Designing a nanobody against Lactococcus ComGF

How does a binder grip a surface that offers so much bare backbone? This site on the competence protein ComGF, from Lactococcus, combines strands with glycine-containing loops, where nonpolar side chains lie among charged ones. A nanobody must fit these shapes while replacing the hydrogen bonds to water that polar groups lose on burial. Every structure and binding effect described here is computed, not measured.

Target sequence, possibly a single domain: MVIFALTKFLRTQFIFQSSNTDTDWQIFCEQMRAELQEDKLIKVEDNFLYVSGDKTIRYGFMGSDFRKTDGQGKGYQPMLYHLQSAKISENDKLVKITVNFQKGGTREFLYLFLEKNG

Starting nanobody: EVQLVESGGGLVQAGGSLRLSCAASGFTVSSAQSYWYRQAPGKEREWVAAIFADGSTNYADSVKGRFTISRDNSKNTVYLQMNSLKPEDTAVYYCNVEIFITPNEIEPYWGQGTQVTVSS

Structure prediction before any mutation:
């Protein structure tokens, strides 16, 4: 499929051409805060964050990017590229996402899920 | 029909080597993102290695320098060469692939796993 081939090419180009780690990180954090504020925390499991919006959404590291999928891992919305690793932990509704960029070091994102009254 | 069949697991002493295979059918491994995961008893499943459609690779820090992911497109098979094995590498190893249905839609598939046991 032409669209499939173009998307695959563009993803490869984006991976090779991203050069401003701090800007990418800032955009990622802003996007995550905007998305998570509408959601309820379900769990952190197997290094993936699961939240409930309109339906179950899953965030996590796979391979070299941090991505958004549905709860079964279907779909694909990459959010942050060029990662060596990432870790997600949760303690008492405080979620920590730590990424290690292949080049550019480590960054930390913190988000506290608040209980919503009714 | 997509199928993934892992093989190559077994018992090996520390310092030894094993090569795991993931034979794929129903899709072409060169157009997919392929991964190895592992799960030790009582622990969460963890990512080990990735090979992408463009042939680039990435590894978890715990295995970097010891494990090598590769593929043979003529055999439609993904491999994990595991060298310098340690008891902490003991786990069930899973092949996982992501197939693009459309440019914005991935369907994941998992194999059933192969046991690797590293004795001290």
């Amino acid at each position: 499929m032409v669209i499939f081939a173009l998307t695959k090419f563009l993803r490869t180009q984006f991976i090779f051409q991203s050069s401003n780690t701090d800007t990418d990180w800032q955009i990622f954090c802003e996007q995550m805060r905007a998305e998570l504020q509408e959601d309820k925390l379900i769990k952190v499991e197997d290094n993936f964050l699961y939240v409930s919006g309109d339906k179950t959404i899953r965030y996590g590291f796979m391979g070299s990017d941090f991505r958004k999928t549905d709860g079964q891992g279907k779909g694909y919305q990459p959010m942050l590229y060029h990662l060596q690793s990432a870790k997600i932990s949760e303690n008492d509704k405080l979620v920590k996402i730590t990424v290690n960029f292949q080049k550019g070091g480590t960054r930390e994102f913190l988000y506290l899920f608040l209980e919503k009254n009714g | 029909e997509v199928q993934l069949v892992e093989s190559g697991g077994g018992l090996v002493q520390a310092g030894g080597s094993l090569r795991l295979s993931c034979a794929a059918s129903g899709f072409t491994v060169s157009s997919a993102q392929s991964y190895w995961y592992r799960q030790a008893p009582g622990k969460e499943r963890e990512w080990v290695a990735a090979i992408f459609a463009d042939g680039s690779t990435n590894y978890a820090d715990s295995v970097k320098g010891r494990f090598t992911i590769s593929r043979d497109n003529s055999k439609n098979t993904v491999y994990l060469q595991m060298n310098s094995l340690k008891p902490e590498d003991t786990a069930v190893y899973y092949c996982n692939v992501e197939i693009f249905i459309t440019p914005n839609e991935i369907e994941p598939y998992w194999g059933q796993g192969t046991q690797v046991t590293v004795s001290s």

Numbering is sequential along each chain, with no antibody scheme, and residues are the nanobody's unless labelled as the target's. CDR1, CDR2 and CDR3 are its variable loops. Each design modifies the template, the best design so far, which is initially the starting nanobody.

1. Q: What follows from changing Ala53 to Met in CDR2 and Phe100 to Met in CDR3? A: Predicted binding is reduced, and no reliable complex emerges. In the template, Ala53 has no steady target contact, while Phe100 rests against target Tyr76. Losing that aromatic pairing may be the cost, but neither substitution is isolated.

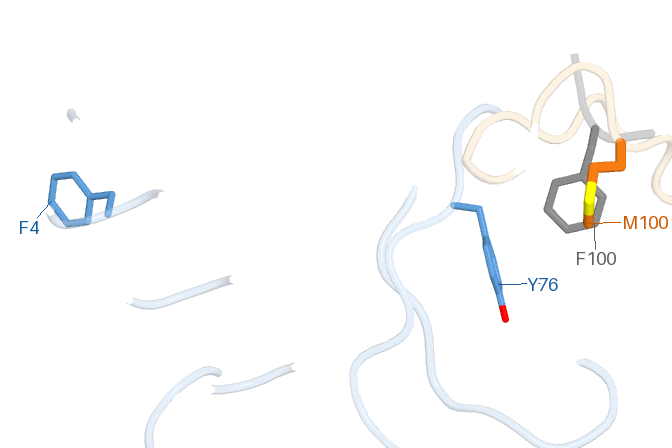
Phe100 to Met near target Phe4 and Tyr76, with the old side chain gray, the new one orange and target residues blue. The close-ups each come from a single predicted structure, whose polar contacts are dashed; only those that persist from model to model count as bonds in the text.

2. Q: How do Asn58 to Tyr in CDR2 and Phe100 to Leu fare? A: The design ranks far lower, with its placement uncertain. Asn58 hydrogen-bonds to the backbone of target Gly63, Leu83 and Gln84, and to that glutamine's side chain. A bulky tyrosine probably cannot reproduce the compact amide's network, though losing the Phe100 ring may also matter.

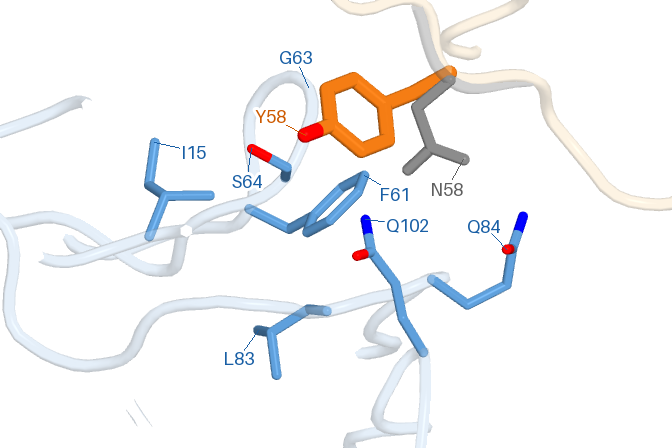
Asn58 to Tyr, overlaid on the template's pose, near target Gly63, Leu83 and Gln84.

3. Q: What does Tyr35 to Ile in CDR1 do alone? A: It is predicted to be very damaging. Tyr35 lies against target Met62 and Gly63, and the variant has no dependable pose. Isoleucine is hydrophobic but shorter and branched, which suggests that greasiness alone is insufficient here.

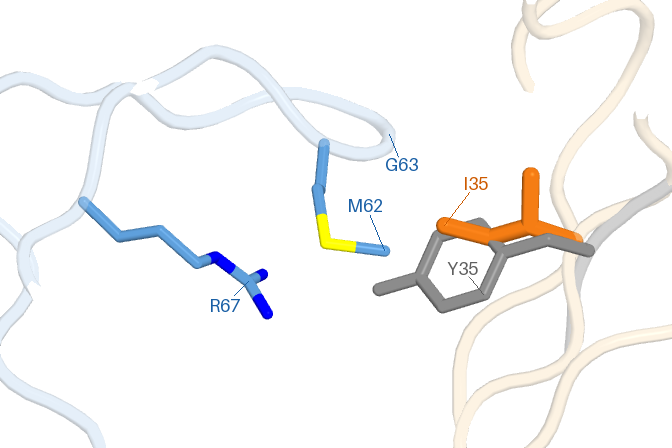
Tyr35 to Ile, overlaid on the template's pose, near target Met62, Gly63 and Arg67.

4. Q: What is the effect of Asp54 to Gln in CDR2? A: Predicted affinity decreases sharply, and the binding geometry becomes uncertain. Asp54 makes no consistent contact with the target, so the contacts do not explain this result.

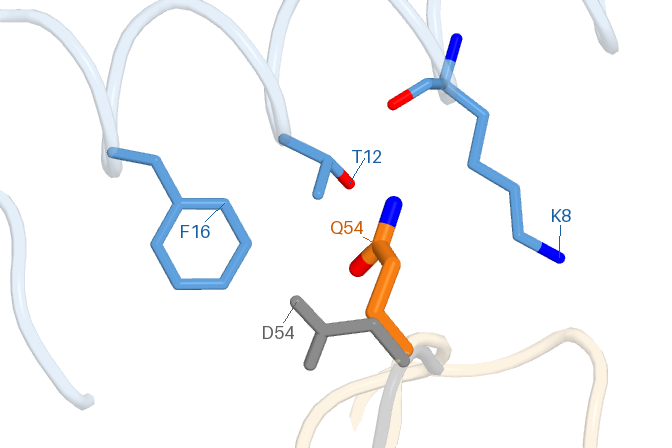
Asp54 to Gln, overlaid on the template's pose, with target Lys8, Thr12 and Phe16.

5. Q: What about Ser31 to Asp in CDR1 with Glu105 to Gly in CDR3? A: The predicted effect is strongly negative, leaving no trustworthy pose. Ser31 has no stable contact and Glu105 only grazes target Gly75, so lost contacts explain little. Glycine might loosen the loop, or the new aspartate might be unfavorable.

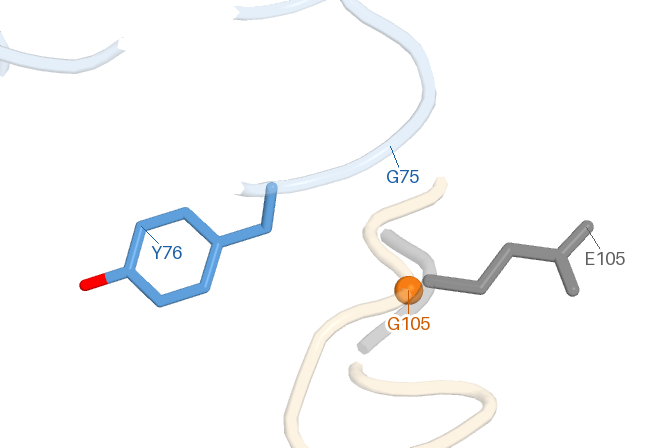
Glu105 to Gly, overlaid on the template's pose, near target Gly75 and Tyr76.

6. Q: Where does Phe52 to Asn with Asp54 to Gln, both in CDR2, rank? A: It ranks far lower and cannot be placed reliably. Phe52 covers target Gly63 and Ser64, a job that suits a flat ring. However, Asp54 to Gln is already very damaging in the prediction for design 4, so the cost of changing Phe52 remains unknown.

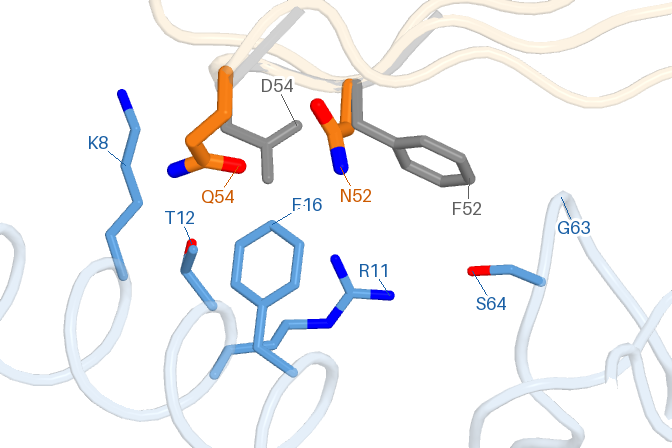
Phe52 to Asn and Asp54 to Gln, overlaid on the template's pose, with target Lys8, Arg11, Gly63 and Ser64.

7. Q: What happens with Tyr35 to Lys and, in CDR3, Pro108 to Gly? A: Predicted binding is greatly reduced, and the pose is unresolved. Lysine introduces a charge where the template's ring meets target Met62. Glycine removes the proline that sits against target Gly73 and Lys74. Either could be responsible.

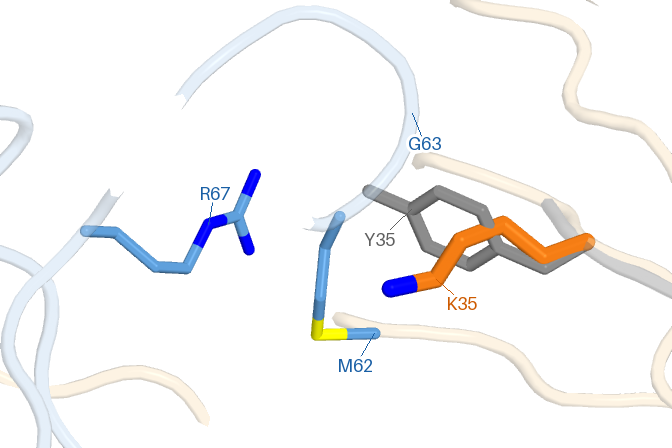
Tyr35 to Lys, overlaid on the template's pose, near target Met62, Gly63 and Arg67.

8. Q: How does the template respond to Ser30 to Met in CDR1 and Glu107 to Arg in CDR3? A: Predicted affinity decreases steeply, with no convincing complex. Glu107 forms a salt bridge with target Lys74, so arginine may turn attraction into repulsion. Ser30 lacks a steady contact, although its substitution could still contribute.

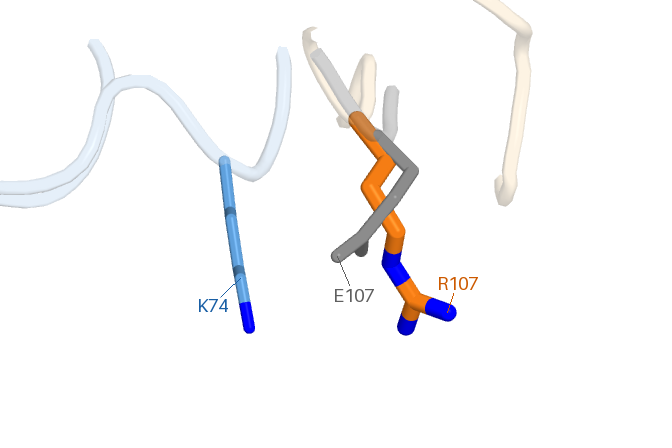
Glu107 to Arg, overlaid on the template's pose, near target Lys74.

9. Q: What does Pro108 to Ala do by itself? A: The predicted effect is strongly negative, and the nanobody's position is uncertain. Proline both contacts target Gly73 and Lys74 and restricts its own backbone. Alanine probably gives up some of that fit, that rigidity, or both.

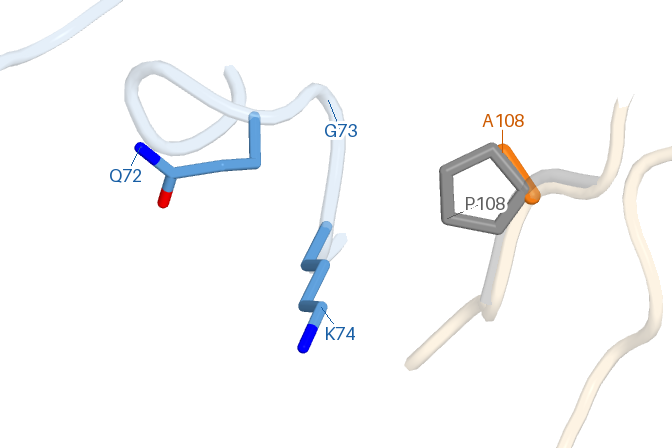
Pro108 to Ala, overlaid on the template's pose, near target Gln72, Gly73 and Lys74.

10. Q: What does Ile106 to Ala in CDR3 do by itself? A: Predicted binding is improved, and this design becomes the template. The backbone hydrogen bond with target Gly75 survives, while packing against target Tyr76 disappears. Elsewhere, framework Glu44 gains contact with target Glu45. The smaller side chain may let the nanobody settle more comfortably.

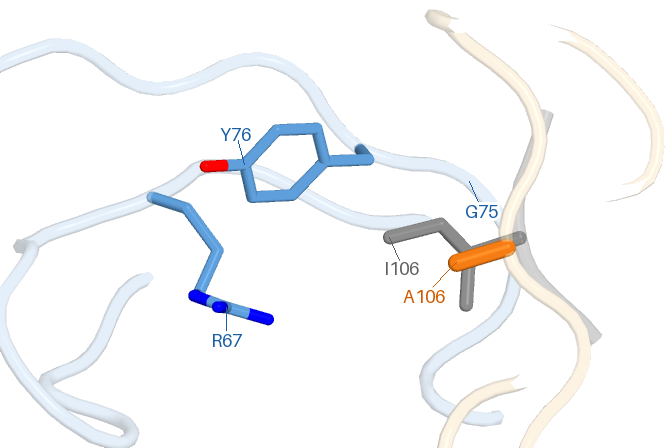
Ile106 to Ala near target Arg67, Gly75 and Tyr76.

11. Q: How do Phe52 to Ile and, in CDR3, Pro103 to Asn fare? A: Together they are predicted to be highly damaging, and no clear pose results. Isoleucine may cover target Gly63 and Ser64 less well than a ring. Pro103 only brushes target Tyr76 but could shape the loop, so the cause is ambiguous.

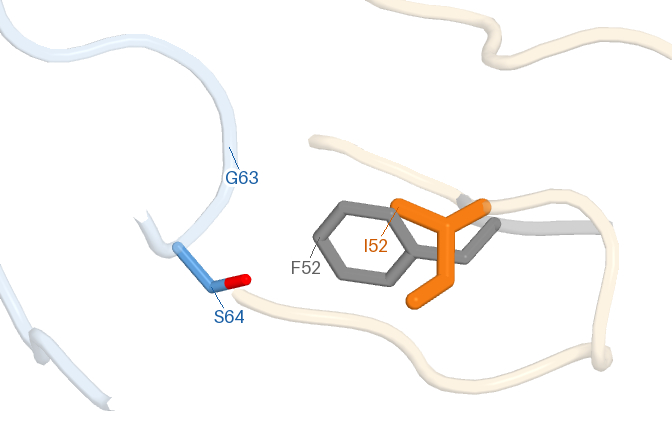
Phe52 to Ile, overlaid on the template's pose, near target Gly63 and Ser64.

12. Q: What follows from Gln33 to Asn in CDR1 and Asn104 to Asp in CDR3? A: Predicted affinity increases, and both join the template. Position 33 shifts its faint contact from target Arg67 to target Tyr76. Position 104 loses a backbone hydrogen bond with that tyrosine and now just skims it and target Gly75. Framework Trp47 gains packing against target Gly63, but these mixed changes do not clearly explain the improvement.

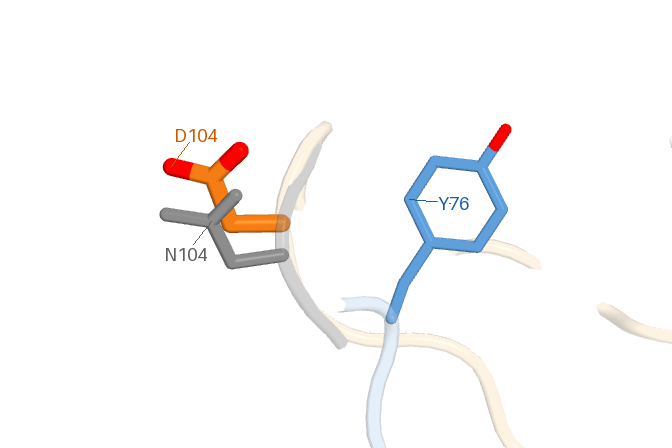
Asn104 to Asp near target Tyr76.

13. Q: What about Asn96 to Gln and Glu105 to Tyr, both in CDR3? A: The pair is predicted to be advantageous and is carried forward. Glu105 only grazes target Tyr76, whereas Tyr105 lies against target Lys74 and Gly75, plausibly offering a broader surface. Position 96 stays in light contact with target Met62, which gains a backbone hydrogen bond from Tyr35 and packing from Glu98. Glu107 loses its salt bridge to target Lys74. Neither substitution can take sole credit.

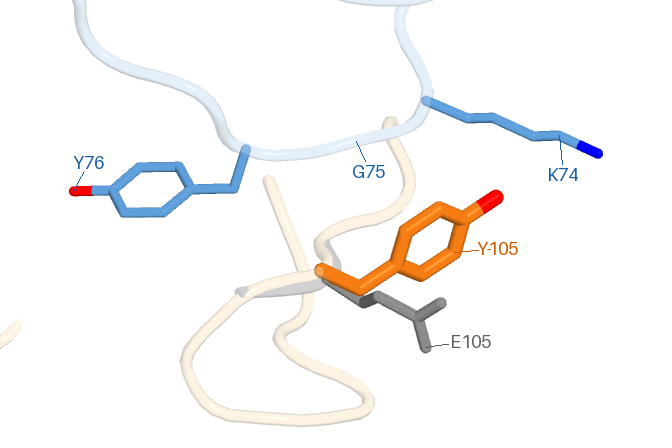
Glu105 to Tyr near target Lys74, Gly75 and Tyr76.

14. Q: What happens when Gln96 to Asn and Ala106 to Ile restore two starting residues? A: The design ranks far lower. Ile106 regains packing against target Tyr76, and framework Tyr37 against target Met62, which position 96 still only brushes. However, Tyr35 loses its hydrogen bond, and packing is lost between Glu44 and target Glu45 and between Phe100 and target Tyr76. Isoleucine may displace more useful contacts, consistent with design 10, though Asn96 could share responsibility.

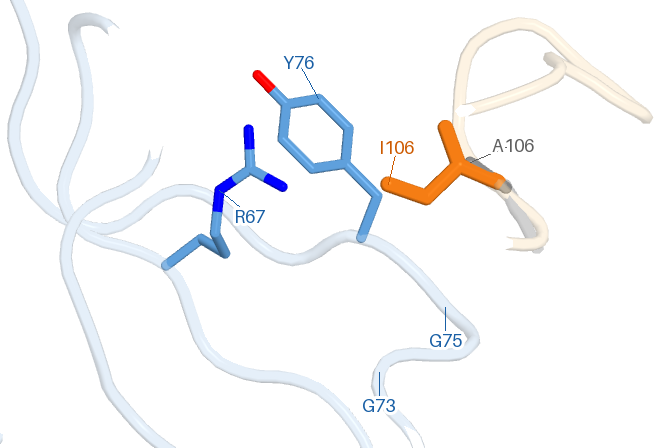
Ala106 to Ile near target Arg67, Gly73, Gly75 and Tyr76.

15. Q: What is the effect of Tyr35 to Ile with Phe100 to Trp? A: Predicted binding is greatly reduced, without a credible pose. The isoleucine side chain cannot hydrogen-bond to target Met62, and tryptophan might crowd target Tyr76. Given design 3, the first substitution could suffice.

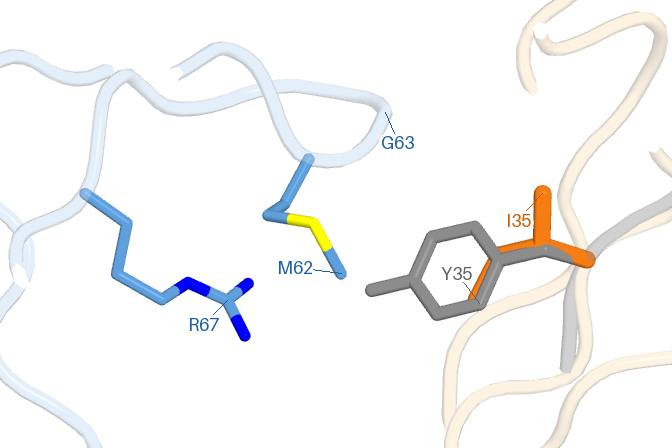
Tyr35 to Ile, overlaid on the template's pose, beside target Met62, Gly63 and Arg67.

16. Q: How do Tyr35 to His and Glu107 to Asp fare? A: Predicted affinity decreases. His35 only skims target Met62 and Gly63, lacking tyrosine's hydrogen bond and close packing, while Asp107 scarcely reaches target Lys74. A ring and a negative charge are retained, so shorter reach is a plausible cause at either position.

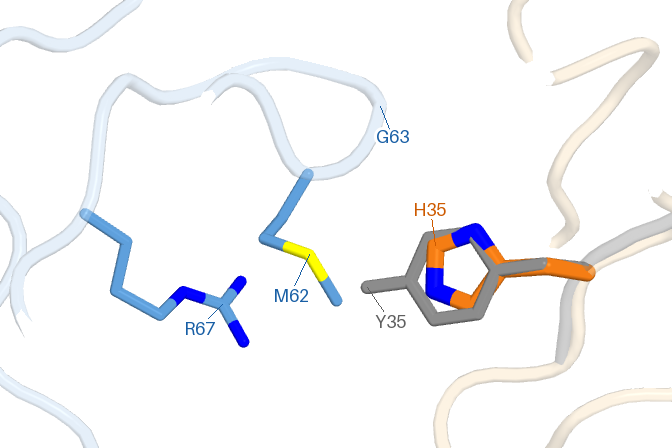
Tyr35 to His near target Met62, Gly63 and Arg67.

17. Q: What results from Tyr35 to Val with Ala50 to Phe in CDR2? A: The predicted effect is strongly negative, and the complex is poorly defined. Valine lacks the ring and hydroxyl that engage target Met62. Ala50 lightly touches target Gly63, where phenylalanine may not fit.

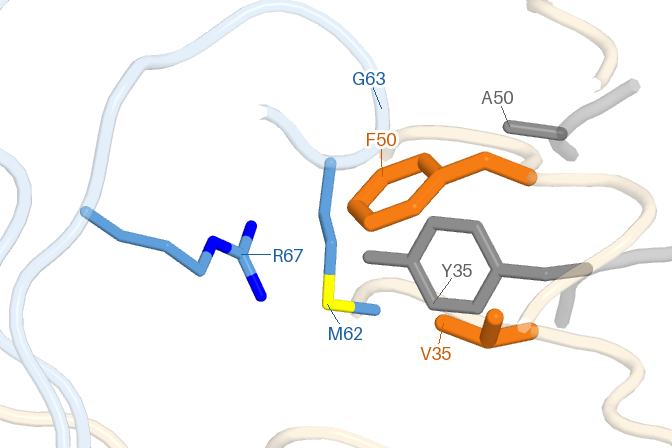
Ala50 to Phe and Tyr35 to Val with target Met62, Gly63 and Arg67.

18. Q: Where does Tyr35 to Gln with Ala50 to Ser rank? A: It ranks far lower, with no reliable placement. Glutamine can hydrogen-bond but offers target Met62 no aromatic face, and serine adds polarity near target Gly63. Both designs that alter Ala50 also replace Tyr35, so the preference at position 50 remains unresolved.

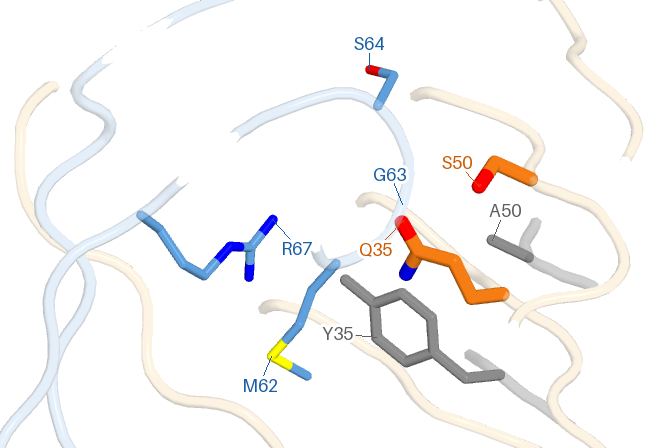
Tyr35 to Gln and Ala50 to Ser with target Met62, Gly63, Ser64 and Arg67.

The best overall is design 13, which ranks far higher than the start and has a confidently predicted interface. It carries Gln33 to Asn, Asn96 to Gln, Asn104 to Asp, Glu105 to Tyr and Ile106 to Ala.

Final sequence: EVQLVESGGGLVQAGGSLRLSCAASGFTVSSANSYWYRQAPGKEREWVAAIFADGSTNYADSVKGRFTISRDNSKNTVYLQMNSLKPEDTAVYYCQVEIFITPDYAEPYWGQGTQVTVSS

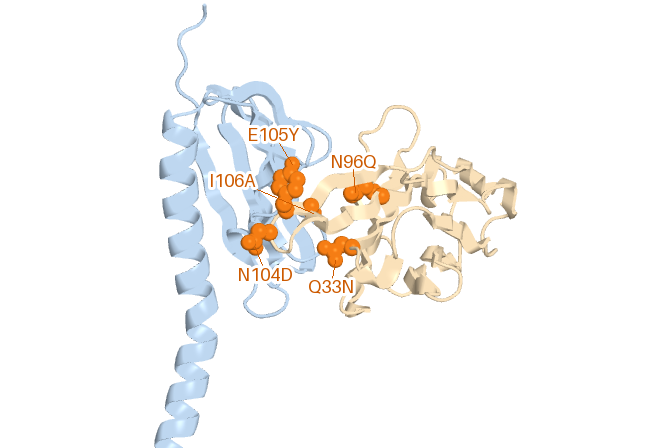
The final complex, with the target pale blue, the nanobody pale orange and side chains that differ from the start as orange spheres.

The predictions favor rings laid against the target's loops, supported by hydrogen bonds to its backbone. Single substitutions give the clearest evidence: tyrosine at 35 beside target Met62, proline at 108 against target Gly73 and Lys74, and a small alanine at 106, whose backbone pairs with target Gly75. Aspartate is also preferred to glutamine at 54, for unclear reasons.

Paired substitutions give more tentative support to Phe52 over target Gly63 and Ser64, Phe100 against target Tyr76, Tyr105 and Glu107 along target Lys74, and the compact amide of Asn58. The modelled interface also includes a salt bridge from Glu98 to target Arg67 and contacts from Glu44, Arg45, Trp47, Tyr59 and Lys64, none tested by substitution.

The predictions disfavor replacing Tyr35 or Pro108 and restoring bulk at 106. Less certainly, they disfavor removing the other interface rings, putting glycine into CDR3 and placing a positive charge opposite target Lys74.